User: Which surface of the target does this binder cover? The target is a nuclear transport factor 2 family protein from Actinomycetes, and the design is a 70-residue minibinder.

Target: MNTSYAPYEPALLPDAVTRYLQRSGENPDREAVASAFATDAVVEDAGSTYTGVSEIRDWIAGSSAEYTYTTTHIGQQQIGDAEWIVVGHLEGDFPGGTVDLRFHFTLEGDRIRSLVIAP

Starting binder: NPETEEEREYRRLLEGLKGRGFTQLEAAILFQVWRSDGRDPGAVRELAETGKTPRMREKAREFLEVLEAQ

In silico complex, binder last:
């Protein structure tokens, strides 16, 4: 049996995670998203690494909205005391029309210390 | 949780994509198109030729180069 995710229930997620999930995406609220991260946080995205508030802020601002899409969060799993995976289902005008992405968060206190995004 | 074969495959692909300017969505989309076509480059090649935007065509082409190099 493959590990299954629990239903998406944002009330059970850390505030920093929901702040990221609700404010990121196609048209991010850059300040709100950046505020969810620890000052020494690391984001891994498509083989690139962004470290610290300045680089992460640039990463958020540099995201291209080439496609129009919606995101539905369809699952979550706590895999450690401060580790969470949330699954986002994207549907839009990109090739294939849909894709599921896993957002793997590690927290430090009430902030995100690392985030890895992958299908 | 232990890494699945698909996760390992994606991570290996990302090593080849490093430095080419892919966004996570672009890489994930093309990975899914390739995997859904039975790991046959045909659907990705079609995107490289007829994709909706110049950027999608460019990224599909670069994705093919990485697939062929592995």

Advisor: It covers several strands and their adjoining loops. The binder's first helix lies against the target's Ala46, Gly47, Arg102, Ala118 and Pro119. Its second helix meets a largely nonpolar surface that includes Tyr67, Tyr69, Phe94, Pro95, Val99 and Pro119. All structures and outcomes here are computed predictions rather than measurements.

User: Is changing the binder's leucine 14 to valine expected to keep, gain or lose binding?

Advisor: It is likely to gain binding. Both side chains, in the first helix, rest against the target's Ala46 and Gly47, so the contacts do not explain the gain. Shorter valine may fit more easily against this loop. This becomes the best design so far.

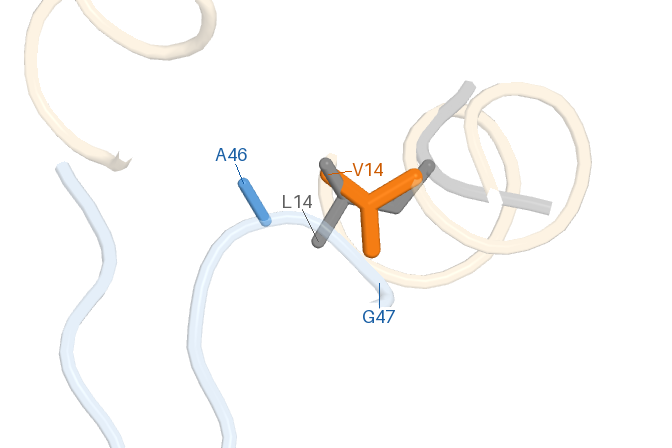
Leucine 14 to valine beside Ala46 and Gly47, with the old side chain gray, the new one orange and target residues blue. Throughout, dashed lines are the polar contacts of just the one model drawn; only those that persist from model to model count as bonds in the text.

User: Does glutamate 6 to arginine leave binding unchanged?

Advisor: Yes, predicted binding is about the same. Glutamate at this first-helix position has no steady contact. Arginine hydrogen-bonds to the backbone of the target's Pro119 but brings like charge near its Arg102, whose salt bridge moves from the binder's Glu7 to Glu3. These effects may cancel, and Glu6 stays.

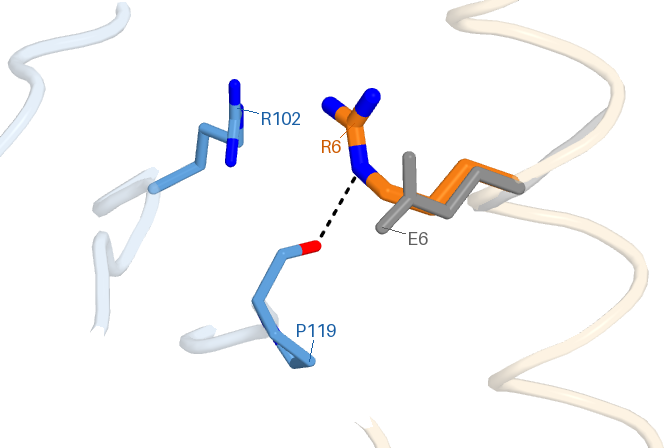
Glutamate 6 to arginine, with the target's Arg102 and Pro119.

User: Before I order alanine 28 to valine, does it hurt binding?

Advisor: Yes, predicted binding suffers badly. Alanine in the second helix sits against the target's Pro119. Valine also reaches Val99 and Leu101, but the binder's Glu7 loses the target's Arg102, and its Ile29 loses Tyr67. The extra bulk probably wedges the surfaces apart, so Ala28 stays.

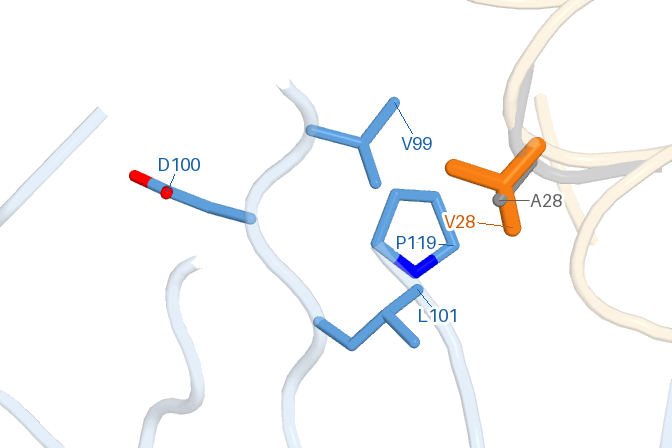
Alanine 28 to valine, with the target's Val99, Asp100, Leu101 and Pro119.

User: Is isoleucine 29 to leucine likely to strengthen binding?

Advisor: No, it is predicted to weaken it. Either residue, in the second helix, touches the target's Tyr67, Phe94 and Pro95, and the binder's Ala27 even gains contact with the target's Ala46. The contacts leave the loss unexplained, though isoleucine's branching may suit this aromatic patch better. Ile29 is retained.

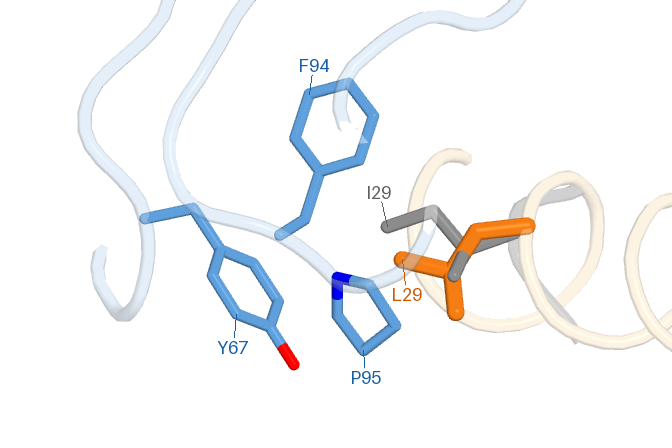
Isoleucine 29 to leucine, with the target's Tyr67, Phe94 and Pro95.

User: For my report, what is the expected effect of leucine 47 to arginine?

Advisor: It is expected to diminish binding greatly. Leucine in the third helix lies against the target's Pro95, whereas arginine only grazes Pro95 and Gly96. The binder shifts, its Glu7 moving from the target's Arg102 to His104 and Val116. A charged group probably covers the nonpolar proline ring poorly. Leu47 stays.

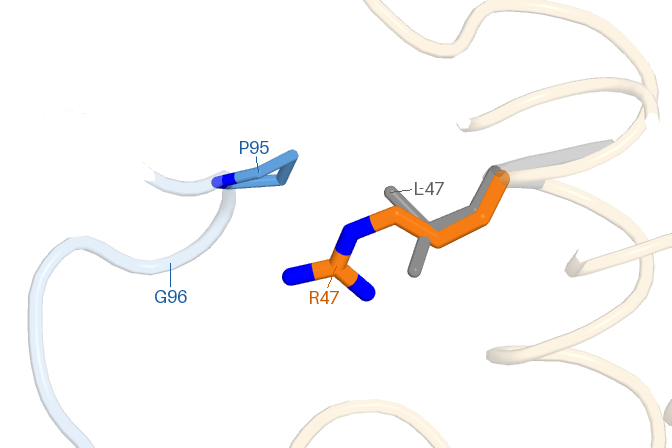
Leucine 47 to arginine near the target's Pro95 and Gly96, with the old binder laid onto the new pose.

User: Should valine 14 to isoleucine, together with glutamine 32 to serine, keep, gain or lose binding?

Advisor: The variant is expected to keep it. Isoleucine still touches the target's Ala46 and Gly47. In the second helix, glutamine hydrogen-bonds to the target's Thr98 backbone and leans on Val99, while serine hardly reaches either. One change could be offsetting the other, and neither is carried forward.

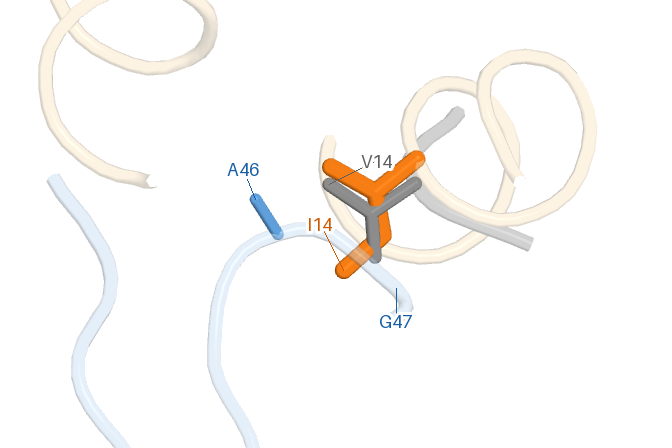
Valine 14 to isoleucine, with the target's Ala46 and Gly47.

User: Do phenylalanine 31 to glutamate and valine 33 to alanine leave binding unchanged?

Advisor: No, predicted binding drops sharply. Both are in the second helix. Glutamate gives up most of phenylalanine's contact with the target's Pro119, and alanine loses valine's faint touch on Pro95. The binder's Ala28 also leaves Pro119. Losing an aromatic ring against proline is a plausible cause, but the pair does not isolate it. Both are dropped.

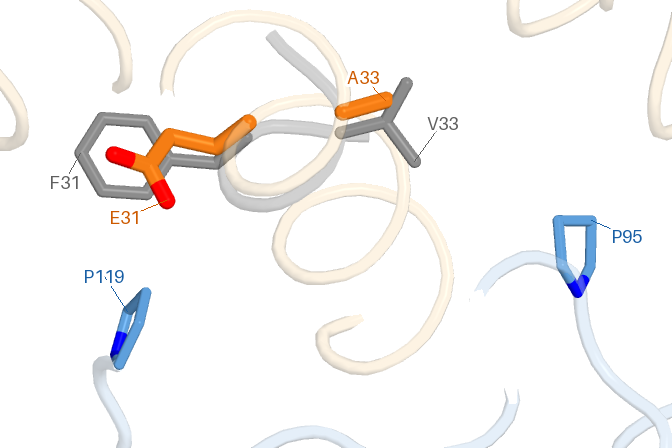
Phenylalanine 31 to glutamate and valine 33 to alanine, with the target's Pro95 and Pro119.

User: Before asparagine 1 to glycine goes on the order sheet, does it hurt binding?

Advisor: No, it is predicted to be essentially neutral. The binder's first residue loses its hydrogen bond to the target's Gln77, which suggests that this bond at the chain's end contributes little. Asn1 stays.

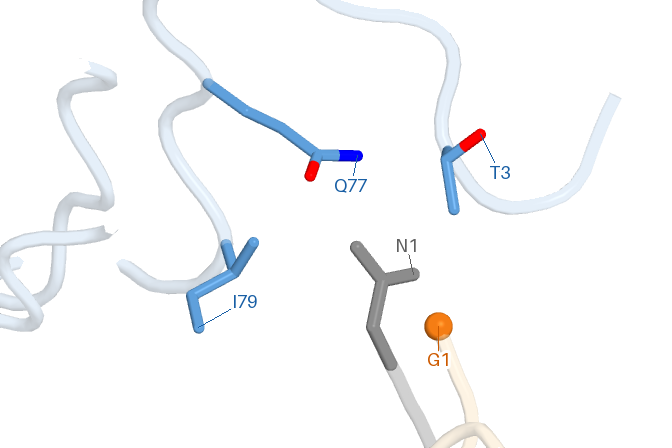
Asparagine 1 to glycine, with the target's Thr3, Gln77 and Ile79.

User: Is asparagine 1 to serine likely to strengthen binding?

Advisor: No, the prediction is neutral. Despite its hydroxyl, serine does not replace the bond to the target's Gln77 or find another lasting partner. The best design so far is unchanged.

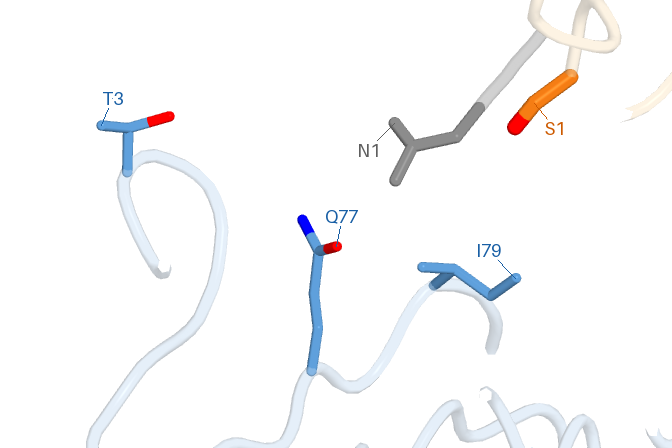
Asparagine 1 to serine, with the target's Thr3, Gln77 and Ile79.

User: Briefly, what is the expected effect of glutamate 7 to leucine with lysine 18 to tyrosine?

Advisor: They are expected to diminish binding. In the first helix, leucine forfeits glutamate's salt bridge to the target's Arg102 and only brushes His104 and Ala118. In the following loop, tyrosine meets the target's Ser48, where lysine meets Gly47. A new salt bridge from the binder's Arg11 to the target's Glu44 apparently fails to compensate. Neither change can be blamed alone, and neither is kept.

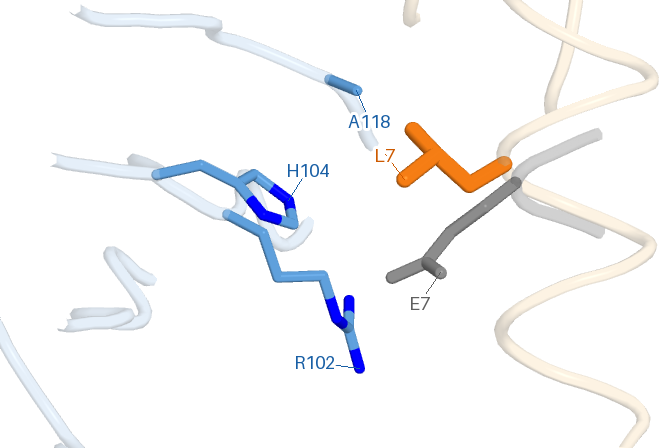
Glutamate 7 to leucine, with the target's Arg102, His104 and Ala118.

User: Would lysine 18 to arginine keep, gain or lose binding?

Advisor: It is predicted to keep it. Lysine rests against the target's Gly47, and arginine hydrogen-bonds to that residue's backbone. Either long, positive side chain seems adequate, and Lys18 stays.

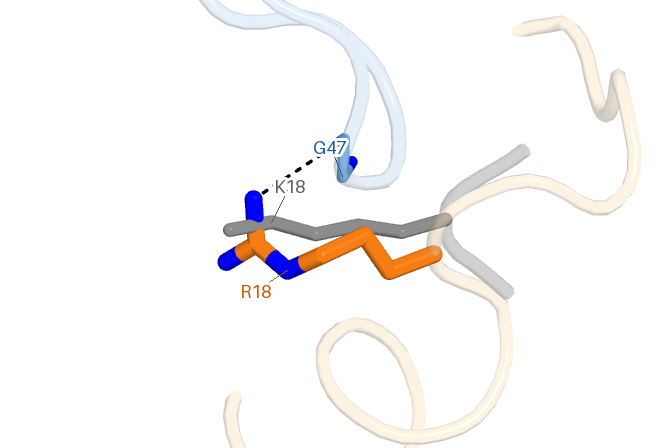
Lysine 18 to arginine, with the target's Gly47.

User: Do glutamine 24 to proline and valine 33 to histidine leave binding unchanged?

Advisor: No, predicted binding goes up. Glutamine touches the target's Asp45 and Ile117, while proline touches Asp45 and Ala46. Histidine settles against the target's Pro95, which valine scarcely reaches. The binder shifts, and its Glu7 trades the target's Arg102 for His104 and Val116. Proline may steady the start of the second helix and histidine may add ring packing, but their shares cannot be separated. Both enter the best design so far.

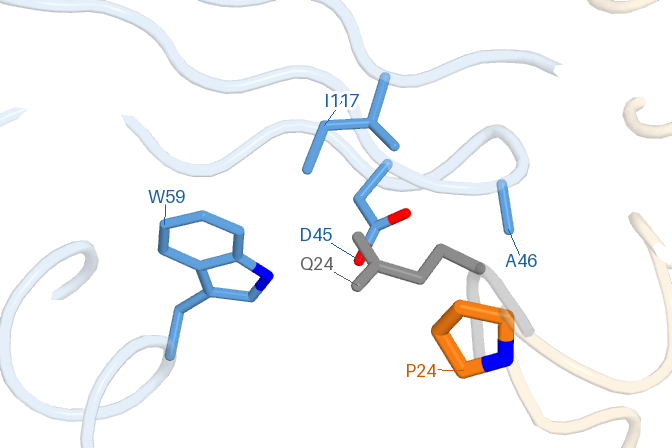
Glutamine 24 to proline, with the target's Asp45, Ala46, Trp59 and Ile117.

User: Before I order glutamate 7 to leucine alone on this design, does it hurt binding?

Advisor: No, it is predicted to help. Leucine gives up glutamate's hydrogen bond to the target's His104 but stays against Val116, and the binder's Glu3 gains a hydrogen bond to the target's Tyr5. Unlike in the earlier paired variant, there is no Arg102 salt bridge to lose here, and a nonpolar side chain probably suits Val116. This is now the best design so far.

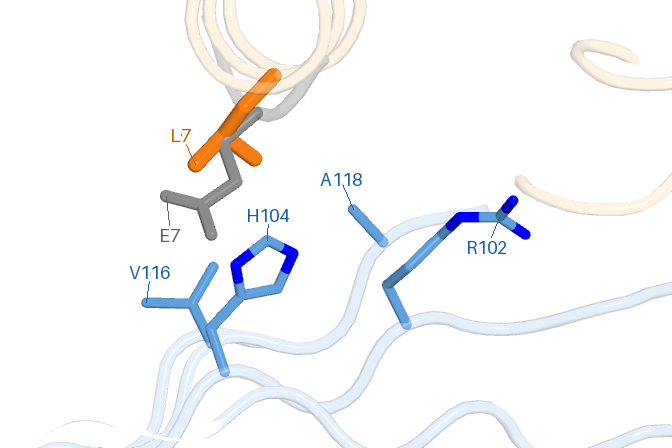
Glutamate 7 to leucine, with the target's Arg102, His104, Val116 and Ala118.

User: Is serine 36 to glutamate likely to strengthen binding?

Advisor: No, it is expected to be neutral. Neither residue at this second-helix position holds a contact with the target. The binder's Met56 loses the target's Tyr67 without evident cost. Ser36 stays.

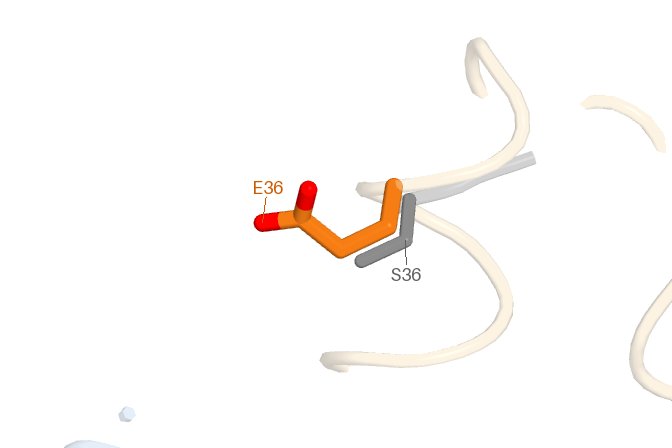
Serine 36 to glutamate, with no target residue close enough to draw.

User: For my report, what should I expect from aspartate 40 to serine?

Advisor: It is expected to have essentially no effect. This loop position has no steady partner before or after. The binder's Glu26 comes near the like-charged Glu66 of the target, apparently harmlessly. Asp40 stays.

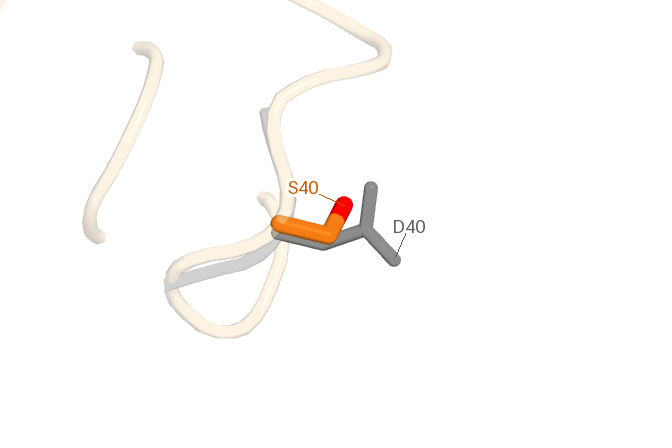
Aspartate 40 to serine, with no target residue close enough to draw.

User: Is glycine 38 to arginine expected to keep, gain or lose binding?

Advisor: It is expected to lose binding. Neither residue engages the target, yet the binder's Glu26 and Met56 both lose the target's Tyr67, and Glu26 approaches Glu66. Glycine may allow a loop shape that positions the neighboring helices, so the effect could be indirect. Gly38 is retained.

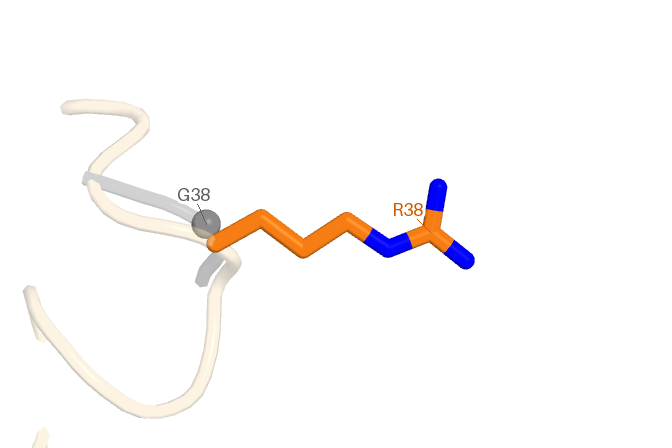
Glycine 38 to arginine, with no target residue close enough to draw.

User: Does glutamine 32 to methionine leave binding unchanged?

Advisor: No, predicted binding falls steeply. Glutamine now hydrogen-bonds to the backbone of the target's Thr98 and Asp100 and touches Val99. Methionine lacks the amide and lies against Pro119 instead, while the binder's Leu7, Lys18 and Glu26 lose interactions. Serine is tolerated in the earlier pair, so missing hydrogen bonds may be only part of the cause, with methionine's bulk or the shifted pose also mattering. Gln32 stays.

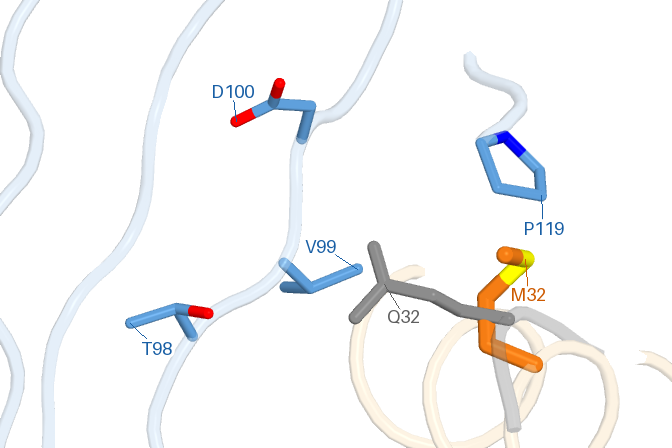
Glutamine 32 to methionine, with the target's Thr98, Val99, Asp100 and Pro119.

User: Is alanine 28 to glycine likely to strengthen binding?

Advisor: No, it is predicted to weaken it. Alanine's methyl group rests on the target's Pro119, whereas glycine only skims Val99 and Pro119. Glycine probably leaves a gap and may loosen the helix. Ala28 stays.

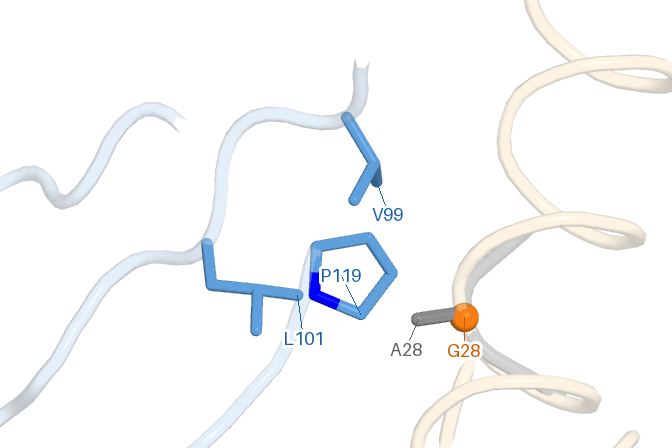
Alanine 28 to glycine, with the target's Val99, Leu101 and Pro119.

User: Which design is best overall?

Advisor: It combines leucine 14 to valine, glutamine 24 to proline, valine 33 to histidine and glutamate 7 to leucine. Its predicted binding is far better than the starting design's, and its interface is modelled with confidence.

Final binder: NPETEELREYRRLVEGLKGRGFTPLEAAILFQHWRSDGRDPGAVRELAETGKTPRMREKAREFLEVLEAQ

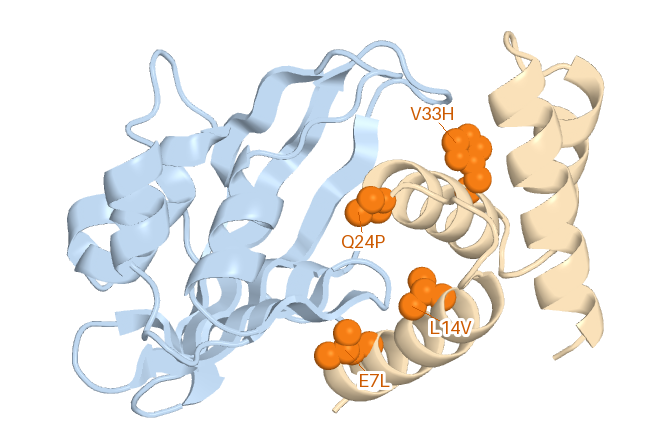
The whole final complex, with the target pale blue, the binder pale orange and side chains that differ from the start as orange spheres.

User: What does this target want from a binder?

Advisor: The predictions favor close nonpolar packing around two target prolines. The binder's Tyr10, Ala28 and Phe31 cover Pro119, and its His33, Leu47 and Met56 cover Pro95. Its Leu25 and Ile29 meet the nearby aromatic patch, while Gln32 offers an amide to the target's strand backbone. Compact Val14 and Pro24 sit against the target's Ala46, with proline favored as a pair with His33. In the resulting pose, leucine is preferred at binder position 7, facing the target's Val116.

In the binder, the predictions argue against going larger or smaller than alanine at 28, and against leucine at 29, methionine at 32 and arginine in place of the loop's Gly38. They also disfavor charged side chains facing the target's prolines: arginine at 47 and, judging only from a paired change, glutamate at 31.